# A nanobody against a histidine kinase

The surface this nanobody covers on its target, a histidine kinase or one domain of it, combines helices, a short strand and adjoining loops. It mixes hydrophobic side chains with charged ones. All structures and binding effects described here are model predictions, not experimental observations.

Target sequence: MLRAFRGKRLIVVERRPSLTAACHAQLTAAGATVAGPVSSVEQVLNLLEAGDVDGAIIDVKVDVEMMLRLAMLLESMATPFVFASFIDVNSEGYAFTGDRKHLRKIADVLFGSPGPASTLH

Starting nanobody: QVQLQESGGGLVQAGGSLRLSCTTSGFTDSILGISWFRQAPGEEREFVGEIIVLGDSTRYADSVKGRFTISRDNAKNTFYLQMNSLKTEDTAVYYCARRTGGFSRTSLRWFIPWGQGTQVTVSS

Folding the sequences together gives this model.
Amino acid sequence: MLRAFRGKRLIVVERRPSLTAACHAQLTAAGATVAGPVSSVEQVLNLLEAGDVDGAIIDVKVDVEMMLRLAMLLESMATPFVFASFIDVNSEGYAFTGDRKHLRKIADVLFGSPGPASTLH
Amino acid sequence: QVQLQESGGGLVQAGGSLRLSCTTSGFTDSILGISWFRQAPGEEREFVGEIIVLGDSTRYADSVKGRFTISRDNAKNTFYLQMNSLKTEDTAVYYCARRTGGFSRTSLRWFIPWGQGTQVTVSS
């Protein structure tokens, strides 16, 4: 079901502890490796320089300066990334929780093929 | 609920000007920036421009550079697209969208949510 995560190394970025044990366990069970969580741009850079990073998941609660620096860094390294809520609040954005439905959407945006026109809705 | 709503579209003569608004609501988290896209009938959505809220840094597609300006009013949770020297080829539905990721600004899947769109029609 979460096959797209198989063999992927993912950086998880948060300002404060928000990654749940359930979410971490779902990723590990799907065959992913979690690098982090980390809480600074410098830590993200160190992980990227160590290599073999396939994507990044960044909590929407980080401040806007950190968002900008991370986006610029990850774009320069051609590393796909997504901002997601680590709290399930039924937003129109992405959610990064232990719910498989939420994780599937993240896997699709990070590693999936370009979506049909309906994803532009 | 996080929402974006465009307004200000309409009919305008070539060479004229129009200002679109994108009003944001329901955001409890930081917004990196807002991007404007447009879609003409039978065409794919294309990037128009983007504003990064920190420092109000902007960038534009070559086809609109020098004619379009993006700005914001933080007090009103509103972003603007000022369109000057309009051409008939600027006719399209214009959308605003929040960047949620990606490593390319032109990939549409990195943007959610999207506004519902506002029609701009430029007559010759």

Numbering is sequential along each chain and follows no antibody scheme. Every change is to the binder, whose binding loops are CDR1, CDR2 and CDR3. Each mutant is made from the best design so far and compared with it, and its changes carry forward only if it does better.

## CDR3 and its surroundings

Gly101→Arg puts a long, positive side chain in CDR3. The model cannot place the starting design reliably on the target, so the contacts of its residues, including this glycine, are unknown. Predicted binding is weaker. The mutant has no dependable placement either, and contacts cannot explain the loss.

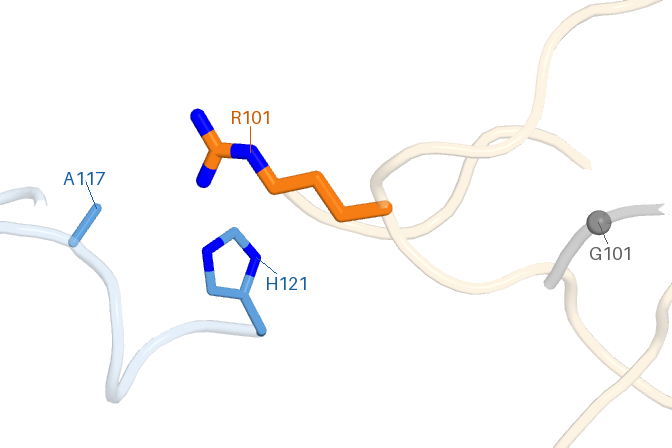
Gly101→Arg near target Ala117 and His121, with the old binder laid onto the new pose; close-ups show the old side chain in gray, the new one in orange and target residues in blue. The close-ups each come from a single predicted structure, whose polar contacts are dashed; the text goes by what most predictions agree on, which may be fewer bonds.

Ser30→Lys in CDR1 comes with Phe103→Leu, Arg109→Tyr and Ile112→Leu in CDR3, all at positions with no known partners. Together they are expected to hurt. The binder's position stays uncertain, and the effect cannot be assigned to any one change.

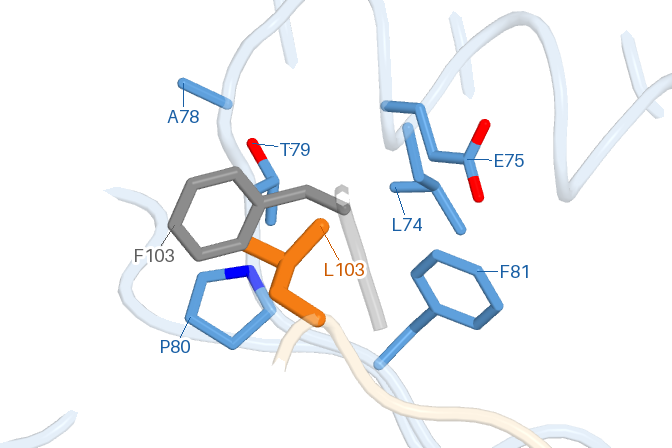
Phe103→Leu, with target Leu74, Glu75, Ala78 and Phe81.

Gly102→Trp replaces a second CDR3 glycine, its contacts also unknown, with the largest side chain. By the model, this mutant is less likely to bind. No clear interface emerges, though the loop may need glycine's flexibility or small size.

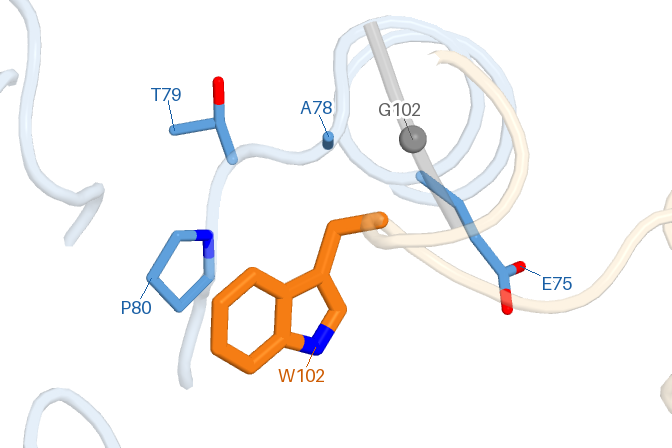
Gly102→Trp near target Glu75, Ala78, Thr79 and Pro80, with the old binder laid onto the new pose.

Gly101→Ala adds only a methyl group to the preceding glycine. Predicted binding weakens, and the docking remains unresolved. Since alanine is small and neutral, arginine's charge and length are unlikely to be the whole problem at this position.

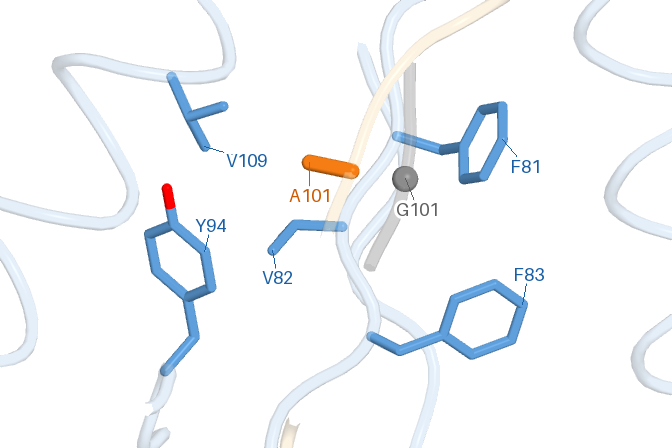
Gly101→Ala, with target Phe81, Val82, Phe83, Tyr94 and Val109.

Gly101→Trp places a broad aromatic side chain at the same site. It is predicted to destabilize the complex, and it yields no trustworthy contacts. Charged, small and aromatic replacements all lose to glycine, which suggests a tight space or a backbone shape that side chains disfavor.

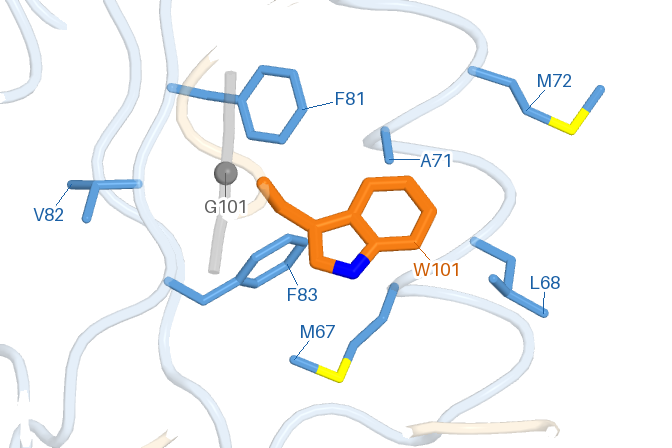
Gly101→Trp, with target Met67, Leu68, Met72, Phe81 and Phe83.

Gly101→Met, Arg109→Phe, Trp110→Val and Ile112→Lys redistribute bulk and charge along CDR3, where the original contacts are still undefined. The model rates this mutant less likely to bind and cannot settle on its placement. Losing Gly101 may contribute, but so may the other changes.

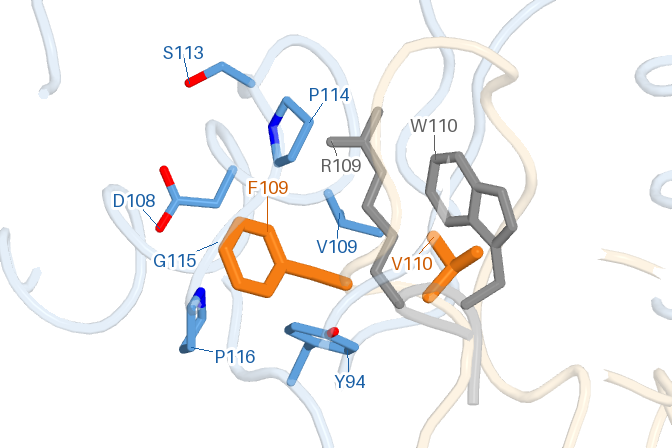
Arg109→Phe and Trp110→Val, with target Tyr94, Asp108, Val109 and Ser113.

Thr100→Met exchanges a short, polar CDR3 residue with no established partner for a flexible, hydrophobic one. Predicted binding is stronger, and this becomes the best design so far. The binder now has a defined position: Met100 rests against target Phe83 and Tyr94, and its backbone hydrogen-bonds to that of Phe83. A nonpolar side chain probably suits these aromatic rings and helps align CDR3 with the target's strand.

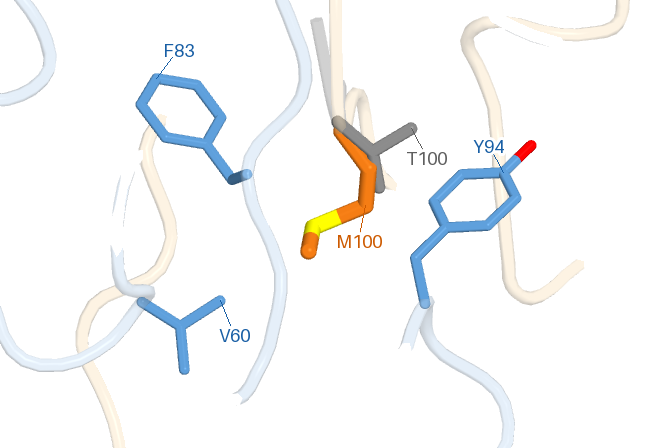
Thr100→Met, with target Val60, Phe83 and Tyr94.

## The target's strand and nearby helices

Arg109→Ser shortens a CDR3 residue that lies against target Val109 and hydrogen-bonds through its backbone to target Tyr94. The change is expected to hurt. Serine keeps the hydrogen bond but loses the valine contact, so the side chain's reach may matter here.

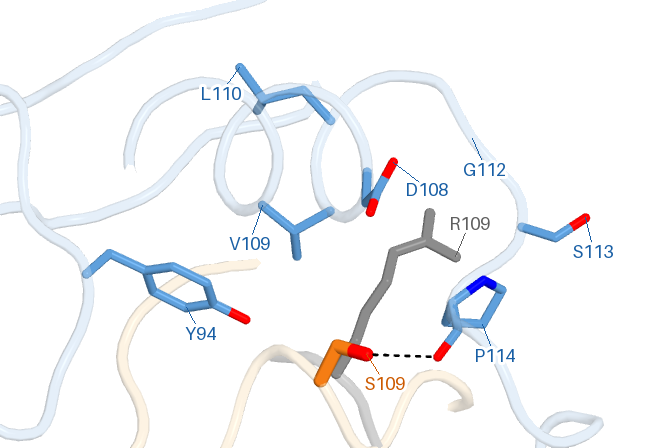
Arg109→Ser, with target Tyr94, Asp108, Val109 and Gly112.

Gly102→Lys adds a long, charged side chain where the binder's backbone pairs with that of target Phe81. Predicted binding is far weaker, and the binder no longer docks reliably. As with tryptophan here, a large side chain may crowd the loop or distort the shape it needs to meet the strand.

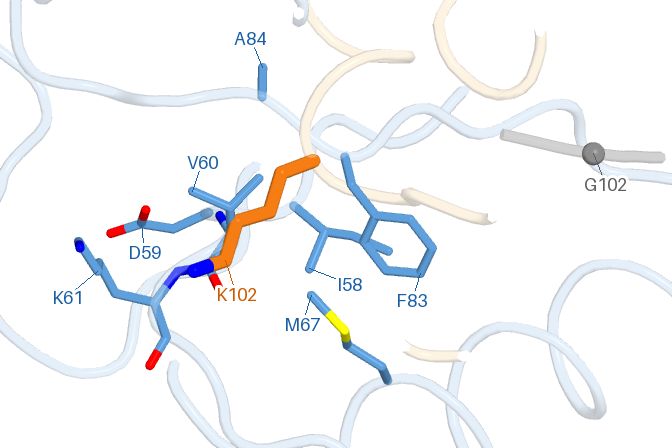
Gly102→Lys near target Val60, Lys61, Met67 and Phe83, with the mutant laid onto the earlier design's pose.

Leu32→Phe, Leu54→Ile, Gly101→Phe and Arg105→Tyr span all three loops. Leu32 in CDR1 touches target Met67, Leu68 and Phe83, and Leu54 in CDR2 touches target Glu65 and Leu68. In CDR3, Gly101 only grazes target Phe81, Val82 and Phe83, while Arg105 has no consistent partner. The combination is predicted to destabilize the complex severely. The defined interface disappears, which fits the earlier sensitivity of position 101 without singling it out.

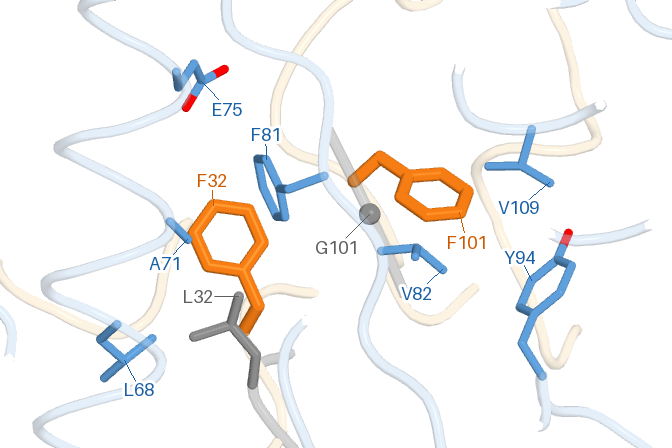
Leu32→Phe and Gly101→Phe, with target Leu68, Ala71, Phe81 and Tyr94.

## The C-terminal side of CDR3

Pro113→Arg replaces a proline that sits against target Glu92. By the model, the mutant is much less likely to bind, and its position becomes uncertain. Although arginine could in principle pair with glutamate, proline's rigid ring may be more useful for shaping the base of CDR3.

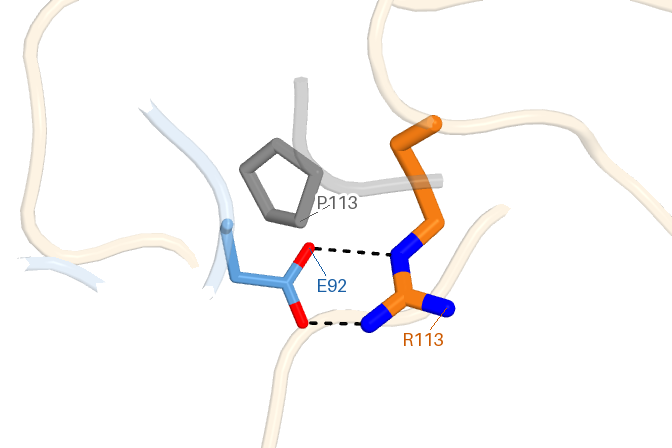
Pro113→Arg, with target Glu92.

Trp110→Tyr puts a smaller aromatic residue in place of one touching target Pro80 and Val109. Predicted binding is much stronger, and the change carries forward. Tyr110 keeps only the Val109 contact, while the wider interface shifts. Binder Phe103 leaves target Ala78 for Leu68 and Ala71, and binder Thr28 gains a hydrogen bond to target Lys61. Binder Ile52 loses target Leu68, and the backbone bond from Gly102 to target Phe81 drops out. The smaller ring may let the whole binder settle better against the helix.

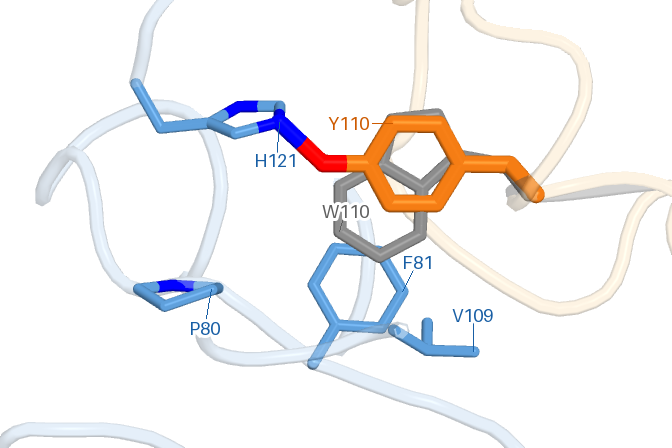
Trp110→Tyr, with target Pro80, Phe81, Val109 and His121.

Tyr110→Ser keeps a hydroxyl but removes the ring from the residue beside target Val109. This is expected to hurt greatly, and the model can no longer place the binder with confidence. The position seems to need a substantial packing surface, which tyrosine provides with less bulk than tryptophan.

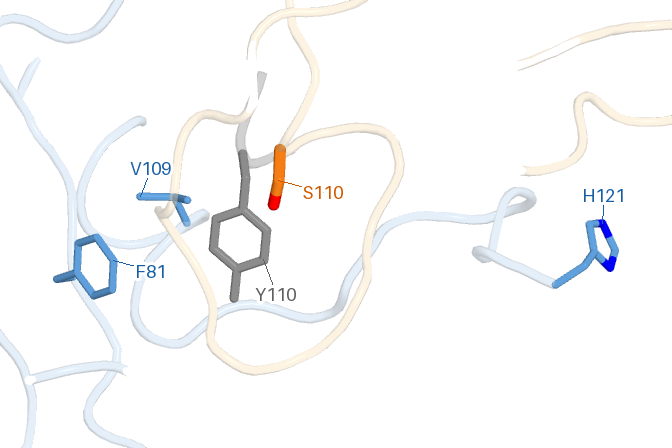
Tyr110→Ser, with target Phe81, Val109 and His121.

## CDR1 and its neighboring loops

Asp29→Ser removes a negative charge from a CDR1 residue that touches target Val60. The change is predicted to stabilize the complex and is kept. Ser29 retains that contact and hydrogen-bonds to target Glu92. Elsewhere, binder Met100 reaches target Val60, and binder Arg109 reaches target Gly112. A neutral hydroxyl likely suits the glutamate better than aspartate, which would tend to repel it.

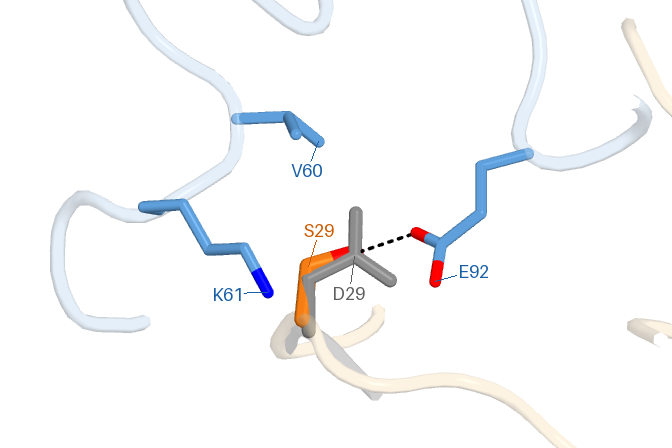
Asp29→Ser, with target Val60, Lys61 and Glu92.

Leu54→Ile in CDR2 accompanies Met100→Val, Ser104→Leu and Arg109→Glu in CDR3. Beforehand, Leu54 touches target Val64, Glu65 and Leu68, Met100 touches target Val60, Phe83 and Tyr94, and Ser104 hydrogen-bonds to target Glu75. Arg109 forms a salt bridge with target Asp108, hydrogen-bonds to Tyr94 and the backbones of Asp108 and Ser113, and lies against Asp108, Val109 and Gly112. By the model, this mutant is more likely to bind, and all four changes carry forward.

Ile54 keeps the same partners. Val100 holds the backbone bond to target Phe83 but packs only against Tyr94. Leu104 makes no lasting contact, while binder Arg105 now forms a salt bridge with target Glu75. Glu109 retains just its backbone bond to target Tyr94 and the Val109 contact that serine lacks, and binder Ser29 adds a backbone hydrogen bond to target Glu92. The new polar contacts may offset those lost, but no single change can take the credit.

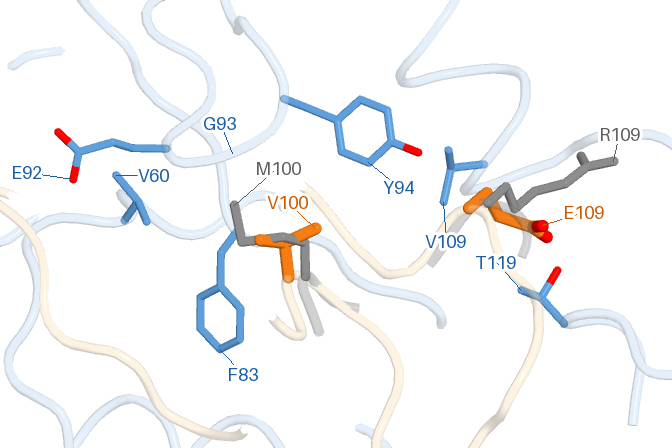
Arg109→Glu and Met100→Val, with target Val60, Phe83, Tyr94 and Val109.

Ile31→Val trims one carbon from a CDR1 residue that just brushes target Val64. Predicted binding is weaker. Valine makes the same faint contact, while Val2 in the binder's framework loses target Ser91. The local contacts do not explain the result, though isoleucine may help support the loop.

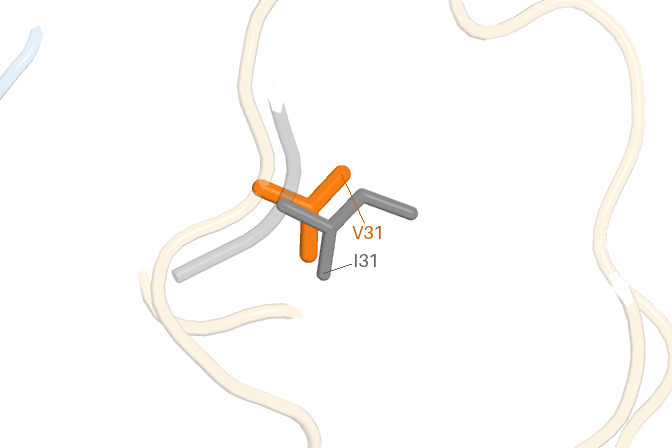
Ile31→Val, with no target residue near enough to be drawn.

## The whole interface

The best design overall differs from the start by Asp29→Ser, Leu54→Ile, Thr100→Val, Ser104→Leu, Arg109→Glu and Trp110→Tyr. Its predicted binding is far stronger, and the model is confident of its interface.

Final nanobody: QVQLQESGGGLVQAGGSLRLSCTTSGFTSSILGISWFRQAPGEEREFVGEIIVIGDSTRYADSVKGRFTISRDNAKNTFYLQMNSLKTEDTAVYYCARRVGGFLRTSLEYFIPWGQGTQVTVSS

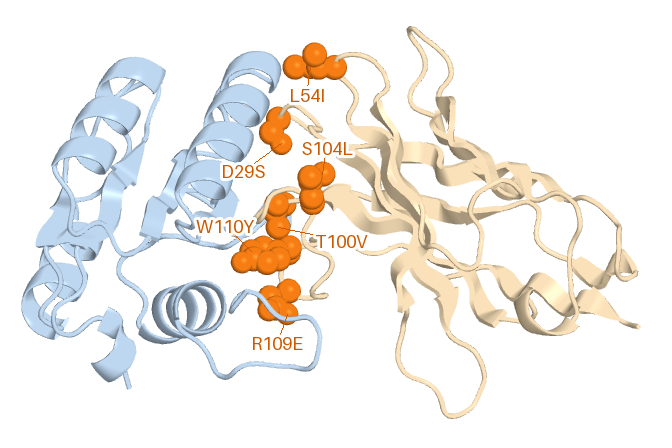
The final complex, with the target in pale blue, the binder in pale orange and side chains that differ from the start as orange spheres.

The predictions favor a CDR3 that pairs its backbone with the target's strand: in the final design, Val100 bonds to target Phe83, and Gly102 again bonds to target Phe81. They favor a hydrophobic residue at binder position 100 and glycines at 101 and 102. Nonpolar packing surrounds this pairing, with binder Leu32, Ile54 and Phe103 on the helix around target Leu68, and binder Ile112 against target Tyr94, although none of these four is tested alone. Beside target Val109, the model prefers tyrosine at binder position 110 and, apparently, a side chain at 109 long enough to reach the valine.

Polar contacts complete the modelled interface. Target Glu92 takes hydrogen bonds from binder Thr28, Ser29 and Arg98, with neutral serine favored at 29, and target Glu75 pairs with binder Arg105. In the binder, the predictions argue against aspartate at 29, shortening Ile31, serine at 109 or 110, arginine in place of Pro113, and adding side chains to the two glycines beside the strand.